Side-chain replacements in a minibinder against Nocardia RNA polymerase subunit beta

The target was the DNA-directed RNA polymerase subunit beta of Nocardia, possibly a single domain of it.

Target sequence: MSALDPSSYTATQEALARCRRYRKEHGLYGVVDSALGRIMLEIGAVGAVTMPADLGKKVCDRLKSGQRCGPVIAHPRSGRWTFLTGPTDDSYLDMSLFSDLFSECAAVALPGSHIVLPSPTDEHNGYRAWICPPIGDFRPDLGEVVSATRECRVH

Starting binder sequence: MEEEEKEEAADEFLKRIQKAMENYKDKGDEEDELKKIEKEFKKYVKKMSKEEKLRVLQSLFEALFMTDDIKINDLLQAQLAILVKLQ

Structure prediction before any mutation:
């Protein structure tokens, strides 16, 4: 009995190779979830903010104008973008902050939770794509992205 | 008779929504259960302790970042908004 069909085995190997590049080139220490064929990243040293794509376009443009836009992932099937940031900590466990961000359907990823990075299979199947690919290890501070998000919500 | 075992409101809610999301993905016809859960969520939240609300918040946040379905995402967003607003 084979453990996996050939397409599942190939997808896992491609995800592992991409995961190694993320670690080596960008300091993104993901792990492959072979059951789901996805690259999982634990939030902590890397933070994340998610929001609807329309708001994400505005936030991305604002960050780019200051040359502070880091990696941004699109999730077309849920209509959302995820902004990768520098480290997060317990100060972002603030219900007032959560309430304010939720007025725009935005959220900060909690420490110890996980997000999904684009794998080659995800890209091929339209589940995830880089809007702004990582360049080196640059990521704006979490606070910069949160501030940009708040500034863009009225526009 | 048996040891007292009361499920926390958070556990009951999380089991129910997880099963509904799985059935929705597998069958595509379980949207009615998702809508029912959305309507009942305030009732669950009122039964939750502060610690339970935090645990549900963490679970819903993780699901929000993990889902690839816009209807499930909309459901999670609405529940997160309710949970946060009732603080």
């Amino acid at each position: 009995m084979s453990a996996l069909d050939p397409s599942s085995y190939t997808a896992t190997q491609e995800a592992l190779a991409r995961c190694r590049r993320y670690r080596k080139e960008h300091g993104l220490y993901g792990v492959v979830d072979s059951a789901l064929g996805r690259i999982m990243l634990e939030i902590g040293a890397v933070g994340a903010v998610t929001m609807p794509a329309d708001l994400g376009k505005k936030v991305c443009d604002r960050l780019k104008s200051g040359q502070r836009c880091g990696p941004v992932i699109a999730h077309p099937r849920s209509g959302r973008w995820t902004f990768l940031t520098g480290p997060t900590d317990d100060s972002y466990l603030d219900m007032s902050l959560f309430s304010d961000l939720f007025s725009e359907c935005a959220a900060v990823a909690l420490p110890g939770s996980h997000i999904v990075l684009p794998s080659p299979t995800d890209e091929h199947n339209g589940y995830r794509a880089w809007i702004c690919p990582p360049i080196g290890d640059f990521r704006p501070d979490l606070g910069e992205v949160v501030s940009a998000t708040r500034e863009c919500r009225v526009h | 008779m048996e040891e007292e075992e009361k499920e926390e409101a958070a556990d009951e809610f999380l089991k129910r929504i997880q099963k509904a999301m799985e059935n929705y993905k597998d069958k595509g016809d379980e949207e009615d259960e998702l809508k029912k859960i959305e309507k009942e969520f305030k009732k669950y939240v009122k039964k939750m302790s502060k610690e339970e609300k935090l645990r549900v918040l963490q679970s819903l946040f993780e699901a929000l970042f993990m889902t690839d379905d816009i209807k499930i995402n909309d459901l999670l967003q609405a529940q997160l908004a309710i949970l946060v607003k009732l603080q």

Every structure and every effect on binding described here was predicted computationally rather than measured.

The first design made the replacement Q77F in the binder's fourth helix, where the glutamine had rested against target C105. It was predicted to strengthen binding and became the current lead. The phenylalanine kept that contact and also reached target F102, A106 and A107, suggesting that an aromatic ring covered this nonpolar patch better than a polar amide.

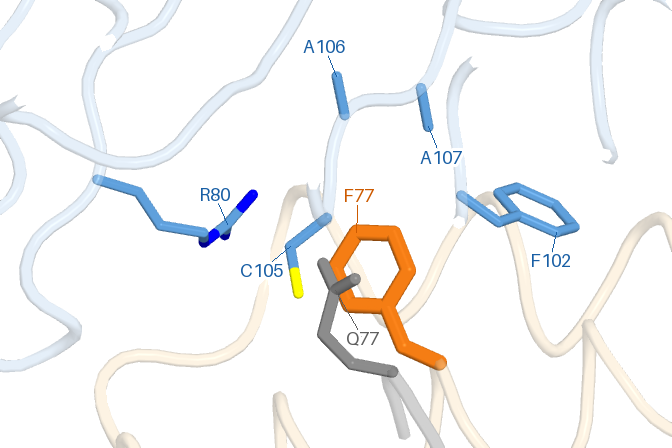
Q77F near target R80, F102, C105, A106 and A107, with the old side chain in gray, the new one in orange and target residues in blue. Each close-up shows one of several predicted models, with close polar atoms joined by dashes; a bond that most other predictions lack is treated as absent in the text.

In the same helix, I70K replaced an isoleucine that lay against target S78. The modelled interaction was essentially unchanged, and the lead was kept. Lysine also touched S78, although binder F65 lost contact with target V108. Position 70 apparently did not require a branched hydrophobic side chain.

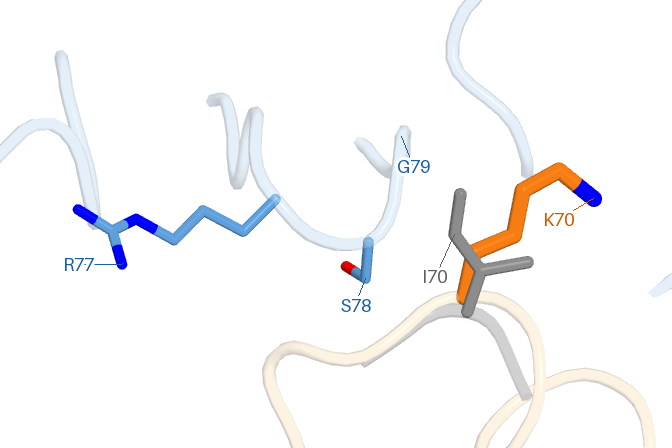
I70K beside target R77, S78 and G79.

F65Y added a hydroxyl to a ring in the third helix that nestled among target T50, V108, A109 and I115. This design underperformed the lead in silico. The tyrosine hydrogen-bonded to the backbone of target A107 and touched T82 but left V108, while binder E62 gained a hydrogen bond to target H114. The new bonds may not have repaid the cost of burying a polar group in a largely nonpolar pocket.

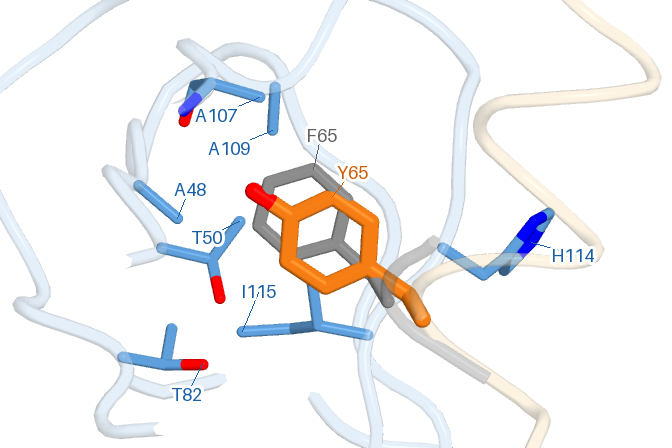
F65Y among target T50, T82, A107, A109 and I115.

E62K and D69S were introduced together. Binder E62 had leaned on target S113, while D69, in the loop after the third helix, only grazed target R77 and S78. The modelled interaction became stronger, and both replacements entered the lead. Neither new side chain made more than a light contact, although binder F65 now reached target A107. The contacts did little to explain the gain, and neither replacement could be credited alone.

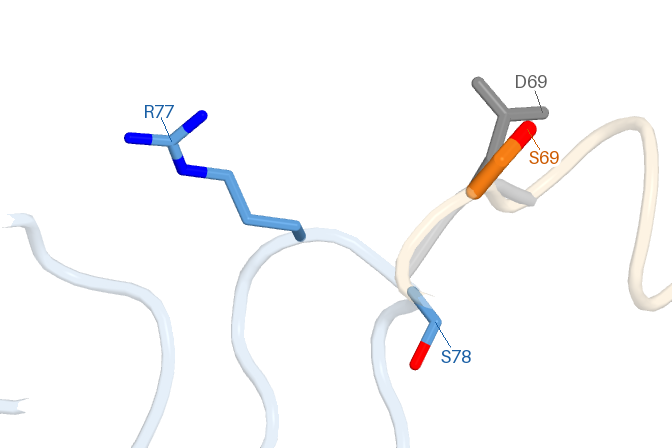
D69S next to target R77 and S78.

The next design combined L57T and F77H. In the lead, binder L57 touched target M95, and F77 spread across target R80, F102, C105, A106 and A107. The pair was predicted to be harmful and was discarded. Threonine made no consistent contact, and histidine retained only F102 and C105. Both replacements put a smaller, more polar group against a hydrophobic surface, so either could have been responsible.

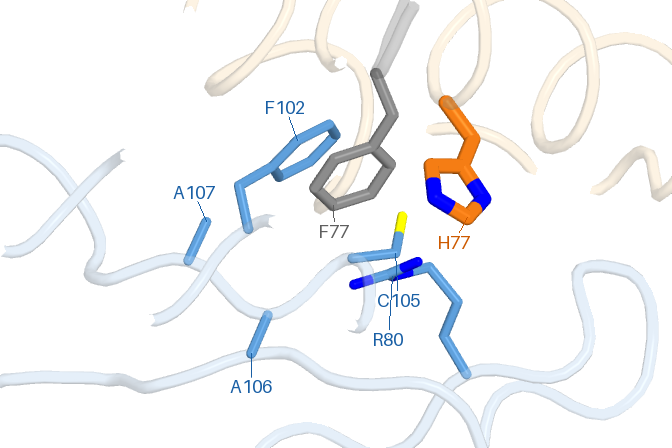
F77H with target R80, F102, C105, A106 and A107.

Y44M altered a residue of the binder's second helix that had no lasting contact with the target. It was predicted to weaken binding and was not retained. Methionine likewise stayed clear of the target, but binder F65 lost target A107 and binder Q87 lost target M95. An indirect effect on the packing of the binder's own helices was possible, though the contacts did not establish one.

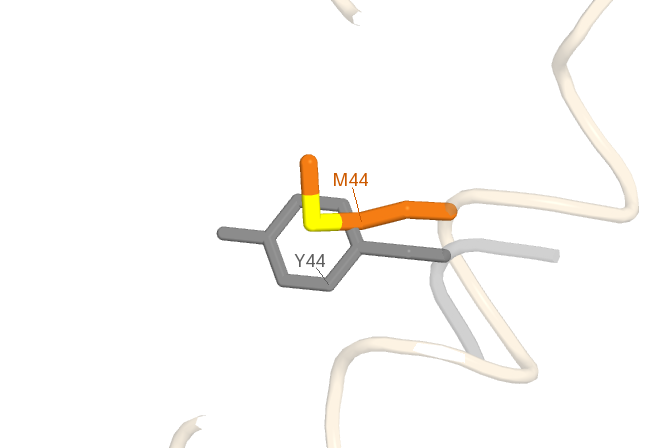
Y44M, with no target residue near enough to be drawn.

F65M and D68P changed both the pocket-filling phenylalanine and a loop aspartate that formed a salt bridge with target R128 and lay against target R77 and Y127. This design fell far below the lead in silico. No reliable binding arrangement emerged, so its contacts could not be read. Loss of the ring, loss of the charge and proline's restriction of the backbone were all plausible causes.

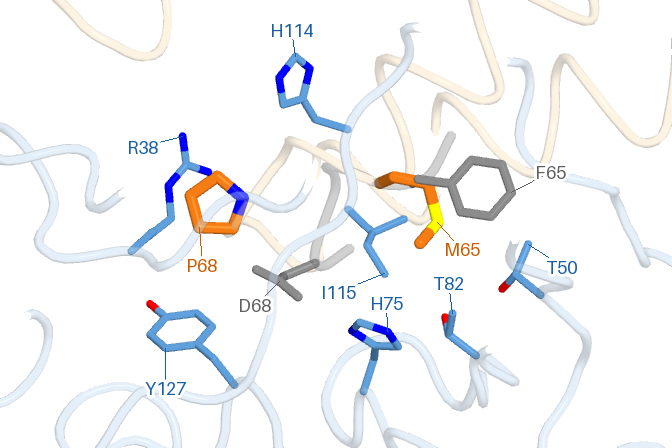
F65M and D68P amid target R38, T50, H75, T82, I115 and Y127.

The same positions were then given F65H and D68E, again replacing the ring beside target I115 and the partner of target R128. The modelled interaction became much weaker. Histidine hydrogen-bonded to target T82 but lost A107, V108 and A109, and the longer glutamate paired with target R38 instead of R128. Binder F61 also lost target F98 and F102. Keeping a ring and a negative charge was thus insufficient, perhaps because polarity and reach mattered too.

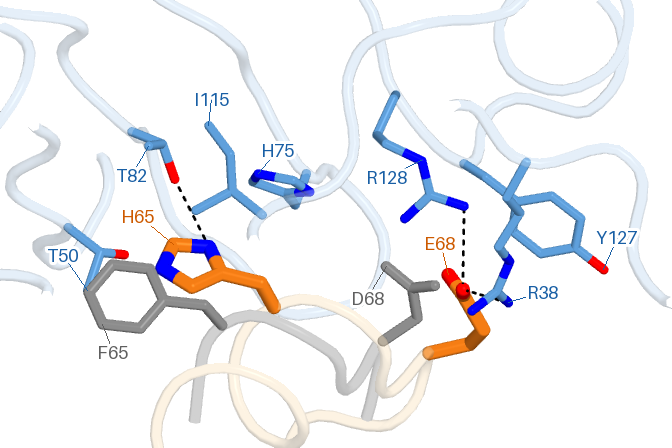
F65H and D68E with target R38, T50, T82, I115, Y127 and R128.

D68G, made alone, removed the side chain that met target R77, Y127 and R128. It was predicted to weaken binding severely, and the binder could not be placed with confidence. This result isolated position 68. The aspartate probably anchored the loop among the target's arginines, although glycine's flexibility may have added to the damage.

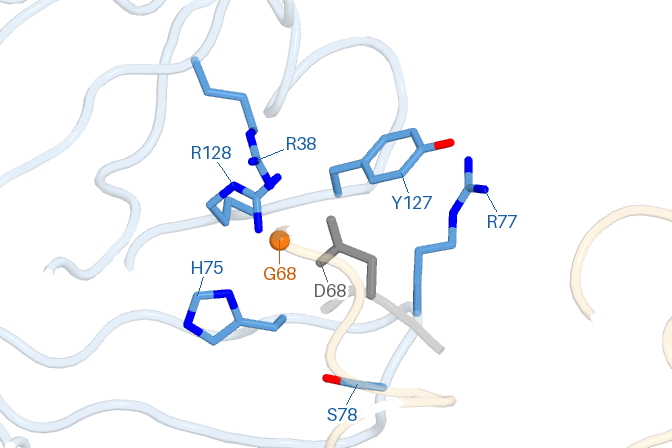
D68G overlaid on the earlier design's pose, near target R38, R77, Y127 and R128.

S69D restored the original aspartate in place of a serine that brushed target R77 and S78, while L80G removed a fourth-helix leucine resting on target F102. Together they underperformed the lead by a wide margin in silico. The aspartate made the same faint contacts, and glycine scarcely reached F102. Since earlier leads had tolerated D69, suspicion fell mainly on L80G, which gave up hydrophobic surface and could have destabilized the helix.

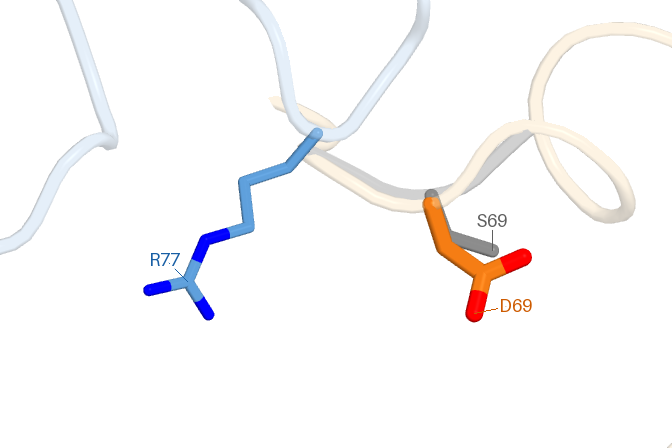
S69D beside target R77.

D68A and V84Y replaced the salt-bridging aspartate and a fourth-helix valine seated against target M95, F98, S99 and F102. The combination was predicted to be very harmful, and it yielded no dependable model of the complex. Given the D68G result, losing the carboxylate might have sufficed, so the effect of the bulkier tyrosine remained unknown.

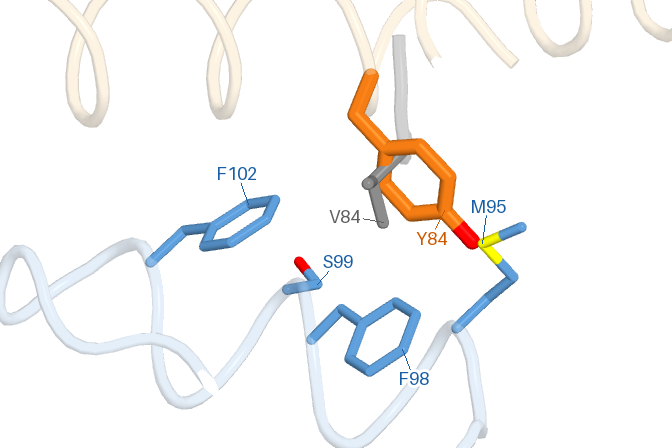
V84Y superimposed on the earlier design's pose, with target M95, F98, S99 and F102.

K62T shortened a binder side chain that only skimmed target S113. The modelled interaction weakened, and lysine stayed. Threonine touched target H114 and hydrogen-bonded to its backbone, but binder L57, F61 and F65 lost target M95, F102 and A107, respectively. The third helix may have shifted, gaining polar contacts at the expense of hydrophobic ones.

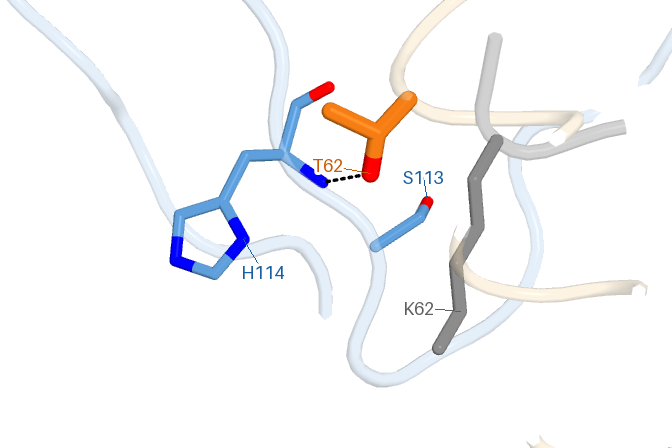
K62T next to target S113 and H114.

F65I and V84W exchanged the ring lying against target T50, A107, V108, A109 and I115, along with the valine facing target F98 and F102. A large loss of binding was predicted, and the binder's position was left uncertain. Isoleucine may have underfilled one site, or tryptophan may have crowded the other.

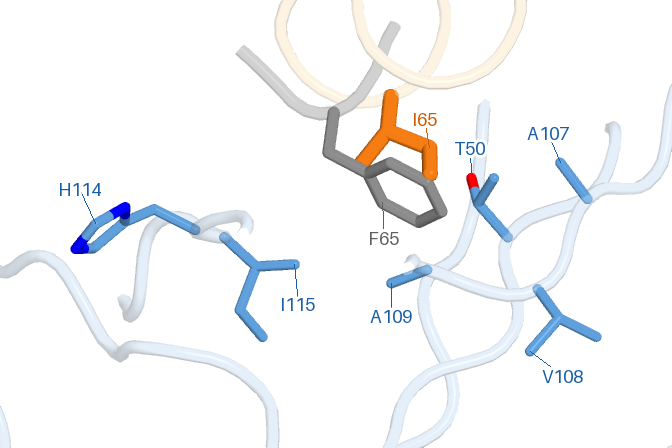
F65I among target T50, A107, V108, A109, H114 and I115.

M66L replaced a third-helix methionine that touched target M40, H114 and V116 and whose backbone hydrogen-bonded to target R38. It was predicted to be harmless but no improvement, so methionine remained. Leucine made only slight contact with these residues, suggesting that a snug fit here was not essential.

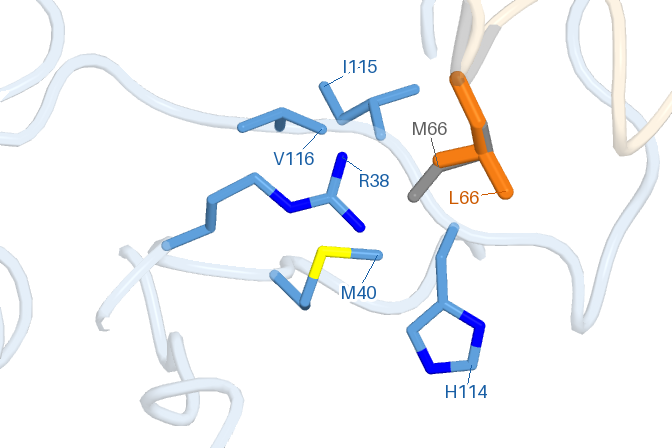
M66L facing target R38, M40, H114, I115 and V116.

Q58F and S69Y put aromatic rings at two lightly engaged binder positions, the first near target L110 and the second near target R77 and S78. The design performed far worse than the lead in silico. Without a trustworthy pose, there were no contacts to explain the result, though either ring might have been too bulky.

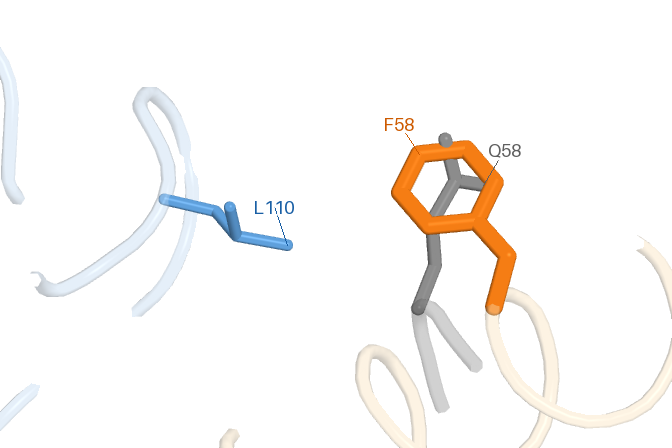
Q58F laid over the earlier design's pose, beside target L110.

K62R exchanged the lysine at the edge of target S113 for another long, basic residue. Predicted binding stayed about level, and the lead stood. Arginine made the same glancing contact. Together with K62T, this suggested that length or positive charge mattered more here than a specific bond.

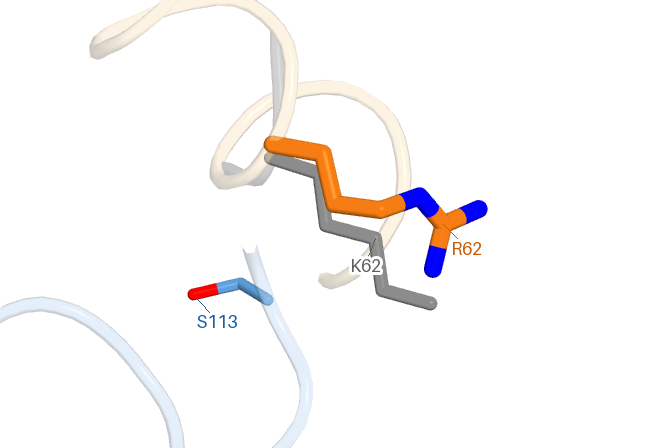
K62R near target S113.

L57I swapped the binder leucine touching target M95 for its isomer. It was predicted to be helpful and became the current lead. Isoleucine touched M95 only faintly, so the contacts did not account for the gain, which may have reflected subtler packing within the binder.

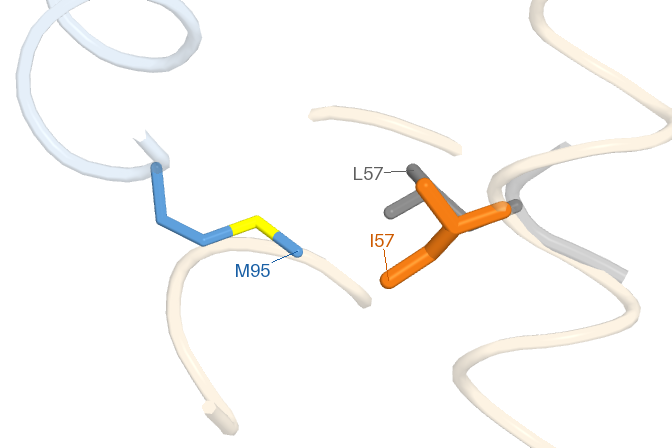
L57I beside target M95.

E22K and F61M were then added together. Binder E22, in the first helix, had no regular contact with the target, whereas F61, in the third, lay against target F98, F102 and L110. This design outperformed the lead in silico and replaced it. K22 stayed off the interface, M61 kept the ring's partners, and binder Q58 and K62 both settled against target L110. The flexible methionine may have let the helix sit closer, but a contribution from E22K could not be excluded.

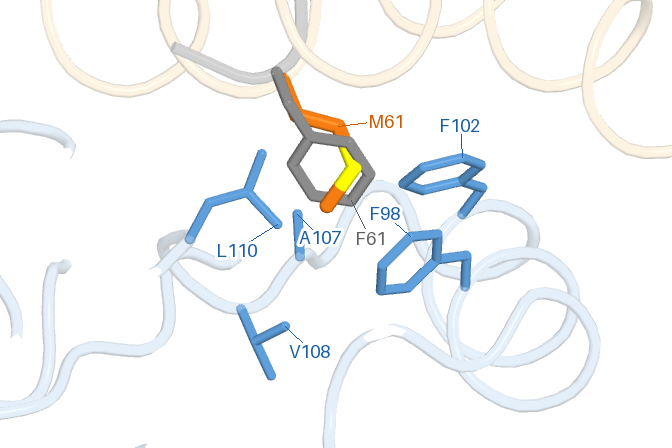
F61M with target F98, F102, A107, V108 and L110.

That design was the best overall. It carried E22K, L57I, F61M, E62K, D69S and Q77F, had a confidently modelled interface, and was predicted to bind far better than the starting binder.

Final binder sequence: MEEEEKEEAADEFLKRIQKAMKNYKDKGDEEDELKKIEKEFKKYVKKMSKEEKLRVIQSLMKALFMTDSIKINDLLFAQLAILVKLQ

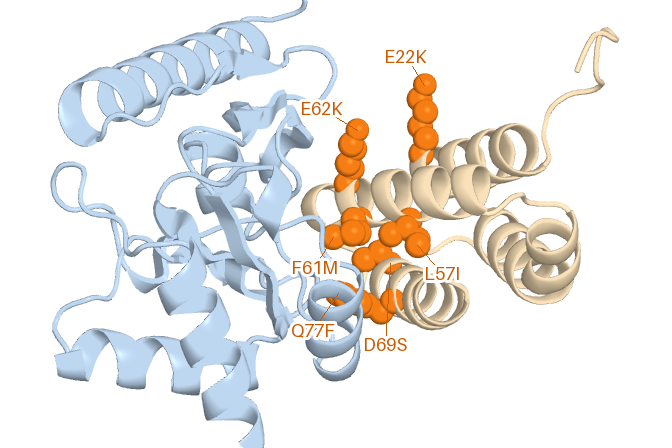
The final complex, with the target in pale blue, the binder in pale orange and side chains that differ from the start as orange spheres.

Taken together, the predictions favored a hydrophobic face flanked by an acidic anchor. Binder F65 occupied the pocket formed by target V49, T50, V108, A109 and I115, and even an added hydroxyl was disfavored there. Binder D68 formed salt bridges with target R38 and R128 in the final model, and every design that altered it fared much worse, although only glycine was tested alone. Phenylalanine was favored at binder position 77, covering target F102 and C105 to A107, while binder M61, L80 and V84 supplied further nonpolar cover around target F102.

At the margins, the predictions favored isoleucine at binder position 57 and lysine or arginine at 62, and they tolerated leucine at 66 and lysine at 70. They argued against trading hydrophobic contact for hydrogen bonds, and against assuming that a residue away from the interface, such as binder Y44, was free to change. Glycine at 80 and large aromatic residues at 58, 69 and 84 also appeared best avoided, though each was tested only alongside another replacement.